# Designing a minibinder against a putative pre-16S rRNA nuclease

A phenylalanine, set among leucines and a methionine, marks the helical side of the site on this target, a putative pre-16S rRNA nuclease from the Parcubacteria group. Beside it lie a leucine-bearing strand and scattered acidic residues. All structures here are predicted, and every verdict on binding comes from scoring those models, not from measurement.

Target sequence: MKVLAIDYGAKRVGLAIGDSETNLALPHGVLADMNDDELVNRLKEIIIEEEIDIIIVGEPVTLMGHASEQTQKSREFAQFLEKYLTVPVKLFDERLTSRRADAATLGATMPTRNRDELAAMFLLQDYLDKQKSNNF

Starting binder: QLSEKEIKRIEGSLDYLRELIKEAYRKADSDAEREAVEELERRLLAAERRFAELRREQERERAAQ

In silico complex, binder last:
């Protein structure tokens, strides 16, 4: 099962692609400076080119489990994608494990675009690891 | 299993991450930044080990045919 992970942001979205058979998540770039139509069209191309079966979108709930404005925007983005794309779109809870690797602590060591695609990679690796663990 | 296209994509992505990590080590200026880069490197090494395992499995399957 080929999975595309999206780290959603207002100006940029970070991308990662992985496979539940290989259990490898790897960065797949960043989409920036696009309106909604351009974004959807580019994602449709990626779905076909990479034979994507499912999309996951990070859901940044607070540590106490409350929805923030960012949480609401991620939910709206996922609903928008479900409306226009041909594959399932699932929200995935970002609380806890990958935050440390993503965090602002990498900030000065690399440009923002690199951090965005790494965030998507970490999200996807956590997703794949949980799917494998559930199949034990 | 892995097509030639996927093998090349994985190899390119691992090389890309390795270069990012090398540059990140040069720019890391605090213990916190260095620790974050070390964690990213641990993830790269795990991915490299997993890819090597997949390649060996694929080679064994081909040899058995």
């Amino acid at each position: 099962m080929k999975v595309l992970a999206i780290d959603y942001g207002a100006k940029r979205v970070g991308l990662a692609i992985g496979d539940s058979e290989t259990n490898l998540a790897l960065p797949h770039g960043v989409l920036a400076d696009m309106n909604d139509d351009e974004l959807v069209n580019r994602l449709k191309e990626i779905i076909i080119e990479e034979e994507i079966d499912i999309i996951i979108v990070g859901e940044p709930v607070t540590l106490m489990g409350h929805a923030s404005e960012q949480t609401q925007k991620s939910r709206e983005f996922a609903q928008f994608l479900e409306k226009y794309l041909t594959v399932p779109v699932k929200l995935f809870d970002e609380r806890l494990t990958s935050r440390r690797a993503d965090a602002a602590t990498l900030g000065a060591t690399m440009p923002t675009r690199n951090r965005d695609e790494l965030a998507a990679m970490f999200l996807l690796q956590d997703y794949l690891d949980k799917q494998k663990s559930n199949n034990f | 299993q892995l097509s030639e296209k996927e093998i090349k994509r994985i190899e390119g992505s691992l090389d890309y991450l390795r270069e990012l990590i090398k540059e990140a080590y040069r720019k890391a200026d605090s213990d916190a930044e260095r620790e974050a880069v070390e964690e990213l490197e641990r993830r790269l090494l795990a991915a490299e080990r997993r890819f090597a395992e997949l390649r060996r499995e694929q080679e064994r399957e081909r040899a058995a045919q």

The 65-residue binder lays two helices across the site. The first meets target Leu24, Leu26, Pro27 and Glu117, while the second runs from target Thr109 past Phe122 to Thr22. Each candidate swaps binder residues in the current lead, initially the starting design, and is compared with it.

## Lys27Asn + Val37Tyr + Arg50Tyr + Phe51Trp

How does the binder fare with an amide and more aromatic bulk?

Prediction: A large loss. Tyr37 hydrogen-bonds to the target's Leu106 backbone, and Tyr50 and Trp51 rest on target Leu24. However, the shorter Asn27 only grazes target Thr109, and binder Leu40 leaves target Leu118, so the new rings may disturb the existing fit.

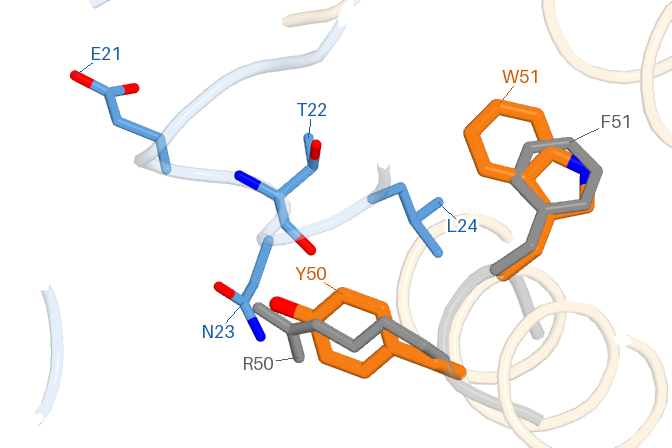
Arg50Tyr and Phe51Trp near target Thr22 and Leu24, with old side chains gray, new ones orange and target residues blue. The close-ups each come from a single predicted structure, whose polar contacts are dashed; the text counts only contacts that most of the models share.

## Arg9Lys + Glu33Ser + Arg43Ala + Arg50Gln

What happens when several charged side chains get shorter?

Prediction: Essentially no change, and the current lead stays. Lys9 gains a salt bridge to target Glu50, while Ser33 loosens against target Thr109. Ala43 still touches target Phe122, and Gln50 keeps the hydrogen bond to the target's Thr22 backbone, suggesting that neither arginine's charge is essential here.

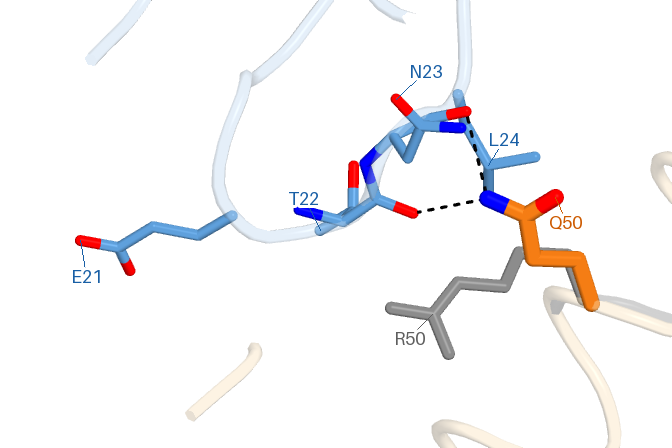
Arg50Gln beside target residues Glu21 to Leu24.

## Ile10Phe + Lys27Tyr + Leu40Trp + Arg43Asn

What do rings on both helices bring, along with an asparagine?

Prediction: This candidate ranks far worse, with no reliable placement on the target. Ile10 originally sits against target Leu24 and Leu26, and Leu40 against target Leu118 and Phe122. Crowding is plausible, but there are no trustworthy contacts to confirm it.

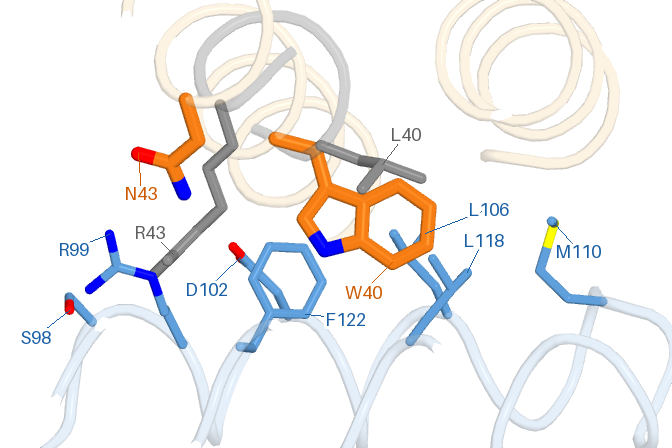
Leu40Trp and Arg43Asn with target Asp102, Leu118 and Phe122.

## Leu40Ile + Arg43Val + Ala47Ile

How do branched hydrophobic residues suit the second helix?

Prediction: The candidate comes out about level and is not kept. Ile40 adds contact with target Ala101 and Leu106, Val43 with target Arg99, and Ile47 with target Leu24. Losing the first helix's polar links to target Lys2 and Glu49 may offset that packing.

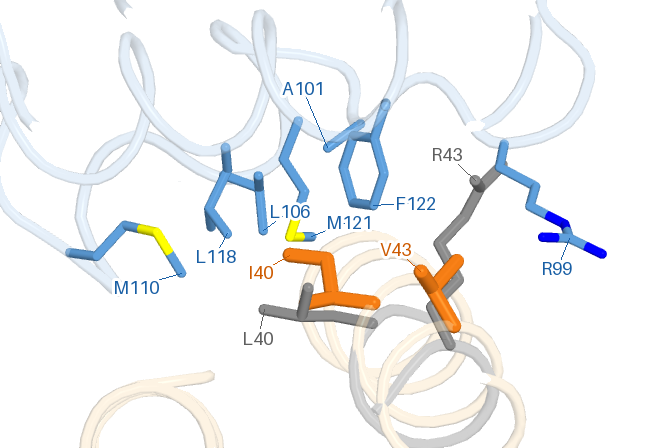
Leu40Ile and Arg43Val among target Arg99, Leu106, Leu118 and Phe122.

## Tyr16Gly + Leu17Val + Glu33Val + Arg50Gln

What follows from trimming side chains on both helices?

Prediction: Predicted affinity decreases sharply. Gly16 surrenders the tyrosine's hydrogen bonds to target Asn114 and Glu117, Val17 loses target Met121, and Val33 shifts from target Thr109 to Thr105. Gln50 has already appeared in a neutral candidate, so the stripped first helix is the likelier cause.

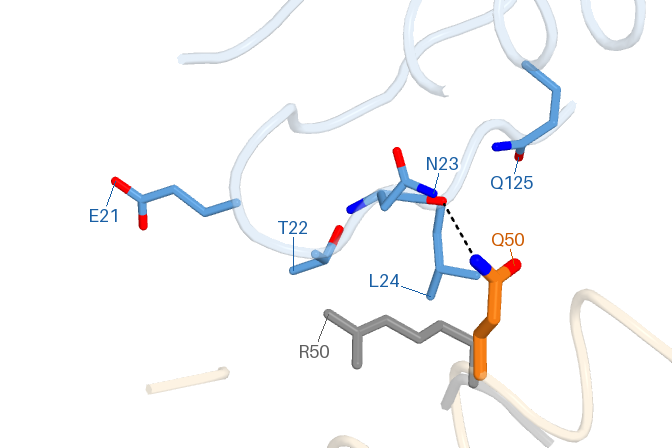
Arg50Gln near target Thr22, Asn23 and Leu24.

## Lys5Arg + Arg9Gln + Ala36Gly + Arg43His

What comes of rearranging the basic residues and introducing a glycine?

Prediction: The set is computed to be favorable and becomes the current lead. Arg5 forms a salt bridge with target Glu50, while Gln9 and Gly36 make only light contact. Where arginine lay on target Phe122, His43 also packs against Met121 and Gln125 and hydrogen-bonds to the Ala25 backbone. A compact, polar ring may suit this mixed surface, though no swap is tested alone.

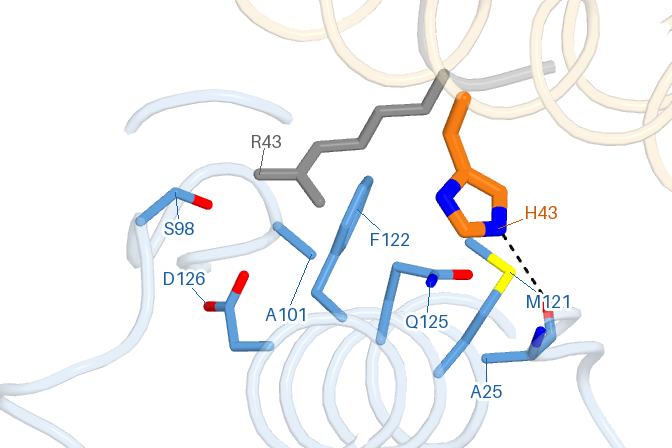
Arg43His with target Ala25, Met121, Phe122 and Gln125.

## Tyr16His + Ala32Arg + Ala47Met

How does a smaller ring combine with longer side chains in place of alanines?

Prediction: A large gain, and all these swaps are carried into the current lead. His16 keeps the hydrogen bond to target Glu117 while giving up the tyrosine's other contacts. Arg32 settles on target Thr105 and Met47 on target Leu24, which the alanines hardly reached. Filling those gaps may help, although Ile47 also reached Leu24 without a net gain.

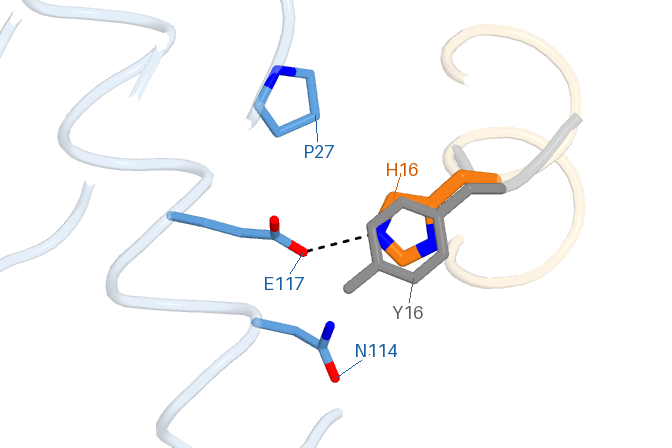
Tyr16His beside target Pro27, Asn114 and Glu117.

## Leu2Asn + Leu17Met + Arg50Tyr

What is the effect of replacing leucines near the start and in the first helix, together with an arginine in the second?

Prediction: The candidate falls far behind. Asn2 makes no lasting contact, and Met17 preserves the packing on target Pro27 and Met121. Tyr50 loses arginine's hydrogen bonds to the target's Glu21 and Thr22 backbone, and salt bridges to target Lys2 and Glu50 also vanish. The polar losses may explain the drop.

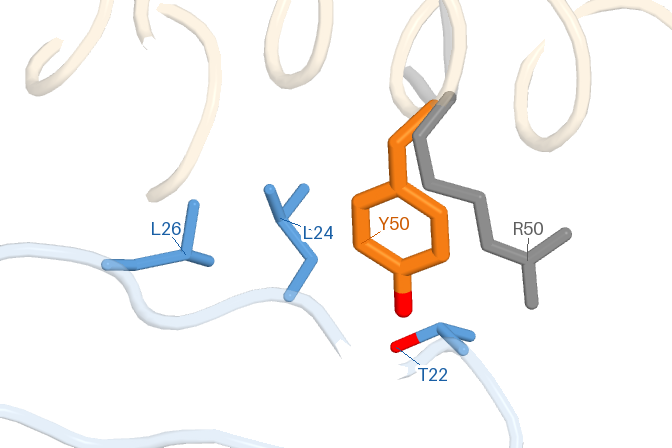
Arg50Tyr near target Thr22, Leu24 and Leu26, with the old binder overlaid on the new pose.

## Glu23Ser + Ala24Asp + Arg50Lys

What if an acid moves one place along the first helix and lysine stands in for arginine?

Prediction: Strongly unfavorable. Ser23 loses a faint contact, while Asp24 hydrogen-bonds to target Thr109 and the Met110 backbone. Lys50 bonds to the target's Asn23 backbone instead of Glu21 and Thr22, and binder Gln9 disengages. Shielding the aspartate from water may cost more than its new bonds return.

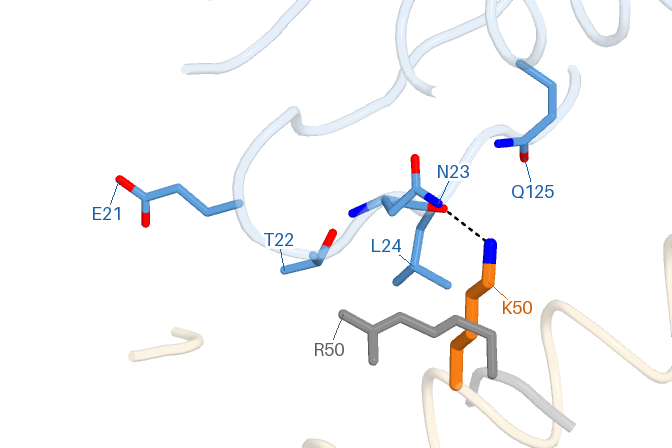
Arg50Lys alongside target residues Glu21 to Leu24.

## Arg5Lys + His16Ile + Ala28Thr + Glu39Arg

How does a charge reversal fare alongside these other swaps?

Prediction: It ranks worse. Arg39 turns repulsion with target Asp102 into a salt bridge, and Lys5 and Thr28 behave like their predecessors. But Ile16 cannot hydrogen-bond to target Glu117, and binder Leu17 lifts off target Pro27 and Met121, which probably outweighs the better charge match.

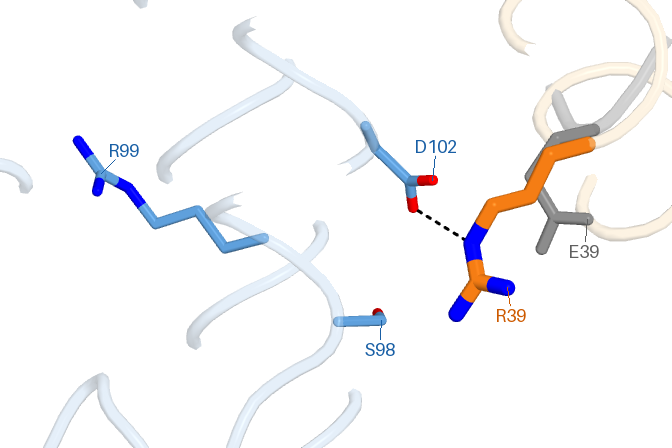
Glu39Arg with target Ser98, Arg99 and Asp102.

## Leu17Ala + Leu20Ile + Lys27Asp + Leu40Met

What happens when leucines are reshaped and a lysine turns acidic?

Prediction: A steep loss, with no dependable model of the complex. The replaced residues touch target Met121, Asn114, Thr109 and Phe122, respectively. Disturbing so much of the interface at once leaves the cause unresolved.

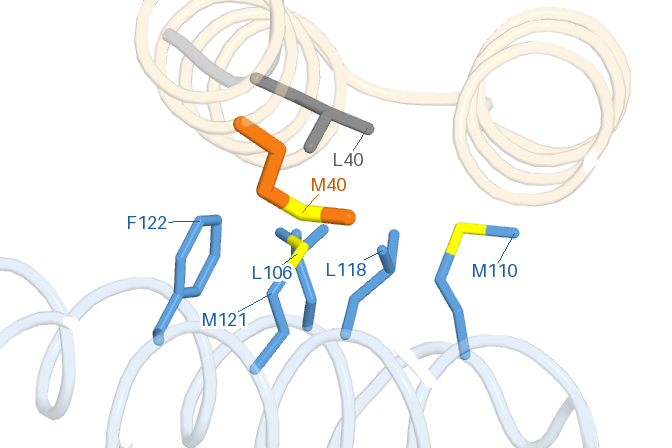
Leu40Met among target Leu106, Leu118, Met121 and Phe122.

## Gln9Leu + Glu23Thr + Arg32Gln + Glu39Lys

How does the binder respond to a new leucine and redistributed charges?

Prediction: Predicted affinity holds roughly steady, so the current lead remains. Leu9 trades a hydrogen bond with target Glu50 for packing on target Ile17, and Lys39 pairs with target Asp102. Gln32 loosens from target Thr105, while Thr23 stays peripheral. These changes may cancel, or each may matter little.

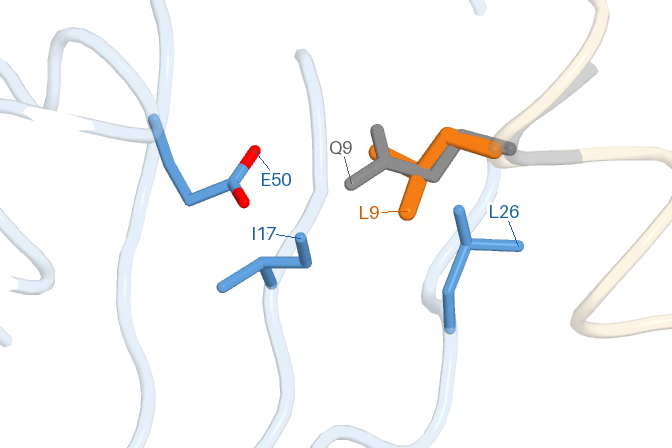
Gln9Leu beside target Ile17, Leu26 and Glu50.

## Leu40Ile + Arg50Tyr + Phe51Trp

What results from combining these familiar second-helix swaps?

Prediction: They rank much worse. This time isoleucine exchanges target Leu118 and Phe122 for Leu106. Tyr50 keeps the backbone bond to target Thr22 but not Glu21, and as Trp51 moves onto target Leu24, binder Ile10 leaves it. The rings may be shifting the binder's seating.

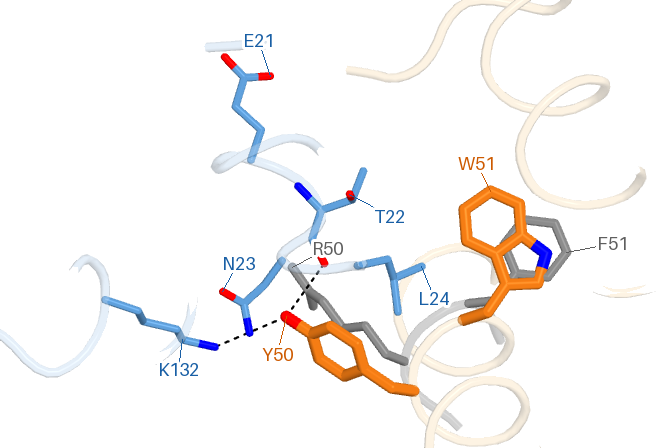
Arg50Tyr and Phe51Trp near target Thr22, Asn23 and Leu24.

## Arg5Lys + Gln9Asn + Glu39Val + Leu40Phe

How do shorter polar residues on one helix pair with hydrophobic swaps on the other?

Prediction: Far behind the current lead. Phe40 extends its packing to target Leu106 and Met110, and Val39 removes the repulsion with target Asp102. Yet Lys5 and Asn9 both lose target Glu50, and binder His43 leaves target Met121 and Gln125, perhaps displaced by the larger ring nearby.

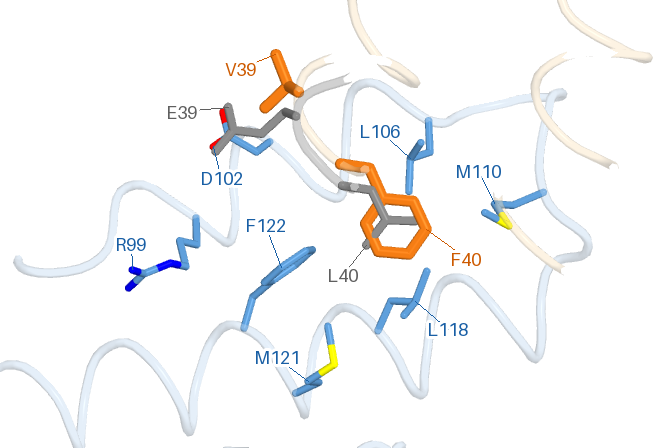
Leu40Phe and Glu39Val with target Asp102, Leu106, Met110 and Phe122.

## Ile10Leu + Glu39Arg + His43Leu + Leu54Asn

What does relocating leucines do when a charge is also reversed?

Prediction: Predicted affinity drops substantially, despite a salt bridge from Arg39 to target Asp102 and a bond from Asn54 to the target's Thr22 backbone. Leu10 slides from target Leu24 to Leu26. Leu43 keeps only target Phe122, losing histidine's packing on Met121 and Gln125 and its hydrogen bond to Arg99, which may contribute.

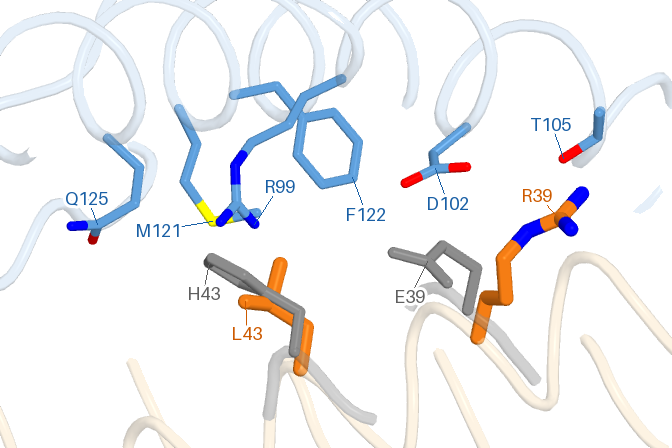
His43Leu and Glu39Arg near target Arg99, Asp102 and Phe122.

## Glu23Asp + Glu39Pro + His43Phe

What do proline and phenylalanine bring to the second helix, with a shorter acid in the first?

Prediction: The combination is computed to be unfavorable. Phe43 matches histidine's packing but cannot hydrogen-bond to target Arg99, and Asp23 makes no stable contact. Pro39 still touches target Asp102, but proline lacks a backbone NH and may strain the helix.

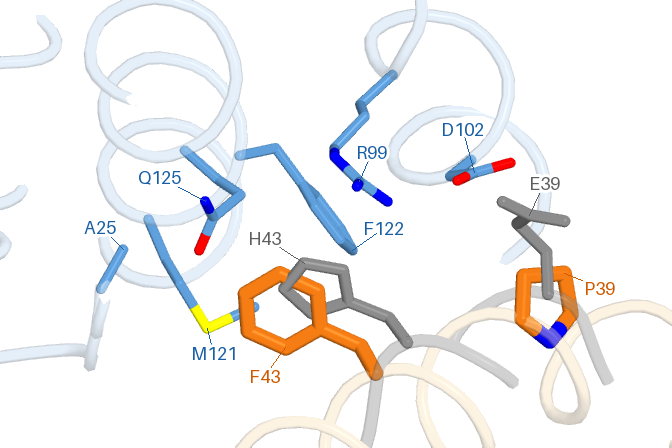
His43Phe and Glu39Pro with target Arg99, Asp102, Met121 and Phe122.

## Lys27Pro + Ala28Val + Arg32Phe + Gly36Val

How do nonpolar swaps fare around the turn between the helices?

Prediction: A major loss. Pro27 only brushes target Thr109, and Val28 and binder Ala24 lose it. Phe32 moves from target Thr105 to Leu106, and Val36 meets target Ala103. The altered turn seems to seat differently against the target's loop.

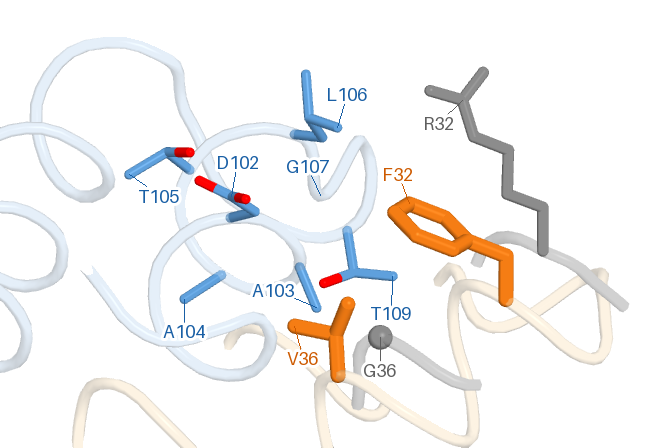
Gly36Val and Arg32Phe near target Ala103, Thr105 and Leu106.

## Glu6Arg + Lys27Gln + Glu39Ile + Arg50Tyr

What follows when one charge is flipped and others are removed?

Prediction: The candidate ranks far lower. Arg6 pairs with target Asp19 but now faces the like charge of target Lys2, its former partner. Gln27 leaves target Thr109, and Tyr50 loses the bond to target Glu21. Ile39's added packing on target Thr105 apparently cannot compensate.

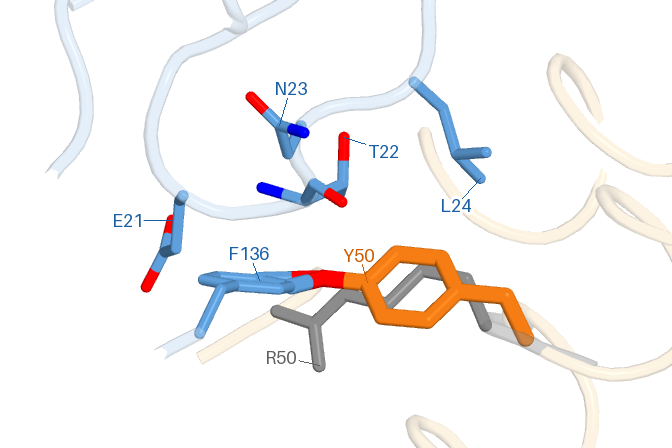
Arg50Tyr beside target residues Glu21 to Leu24.

## Lys27Leu + Glu33Asp + Leu40Glu

What if a leucine and a charged residue trade regions while an acid shortens?

Prediction: Heavily unfavorable, and the complex cannot be modelled with confidence. Glu40 would put a charge against nonpolar target Leu118 and Phe122, a likely penalty. The other swaps both alter residues resting on target Thr109 and may share responsibility.

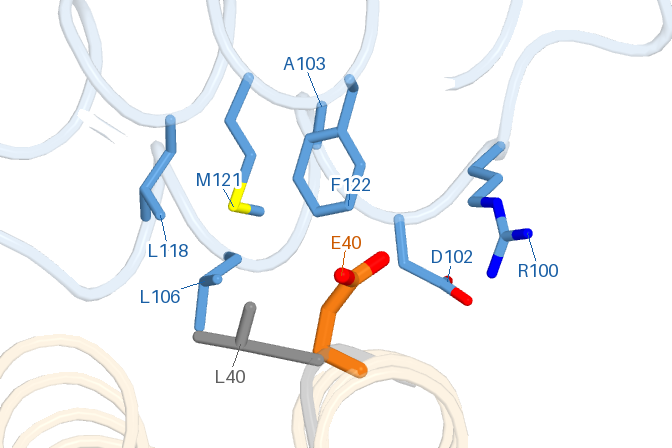
Leu40Glu among target Leu106, Leu118, Met121 and Phe122.

## What this target wants

The best design carries Lys5Arg + Arg9Gln + Tyr16His + Ala32Arg + Ala36Gly + Arg43His + Ala47Met and ranks far better than the start, with a confidently predicted interface.

Final binder: QLSEREIKQIEGSLDHLRELIKEAYRKADSDREREGVEELERHLLAMERRFAELRREQERERAAQ

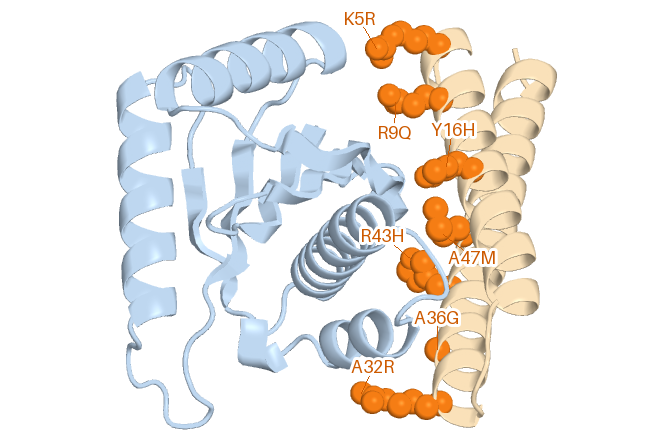
The whole final complex, with the target pale blue, the binder pale orange and side chains that differ from the start as orange spheres.

The predictions favor moderately sized hydrophobic residues in the binder's center: Ile10 and Met47 on target Leu24, Leu17 on target Pro27 and Met121, and Leu40 on target Leu118 and Phe122. Around them, they favor polar side chains with the reach to meet their partners: Arg5 at target Glu50, His16 at target Glu117, His43 between target Arg99 and Phe122, and Arg50 along the target's Glu21 and Thr22 backbone. Long side chains at binder Lys27 and Arg32 cover target Thr109 and Thr105.

The predictions disfavor candidates with tyrosine at binder position 50, an aromatic or acidic residue at 40, no hydrogen bond from 16, or any tested replacement of Leu17 or Lys27. A salt bridge to target Asp102 never comes with a net predicted gain. Because swaps always come in groups, these preferences are inferences, but they point toward preserving the fit of both helices before adding contacts.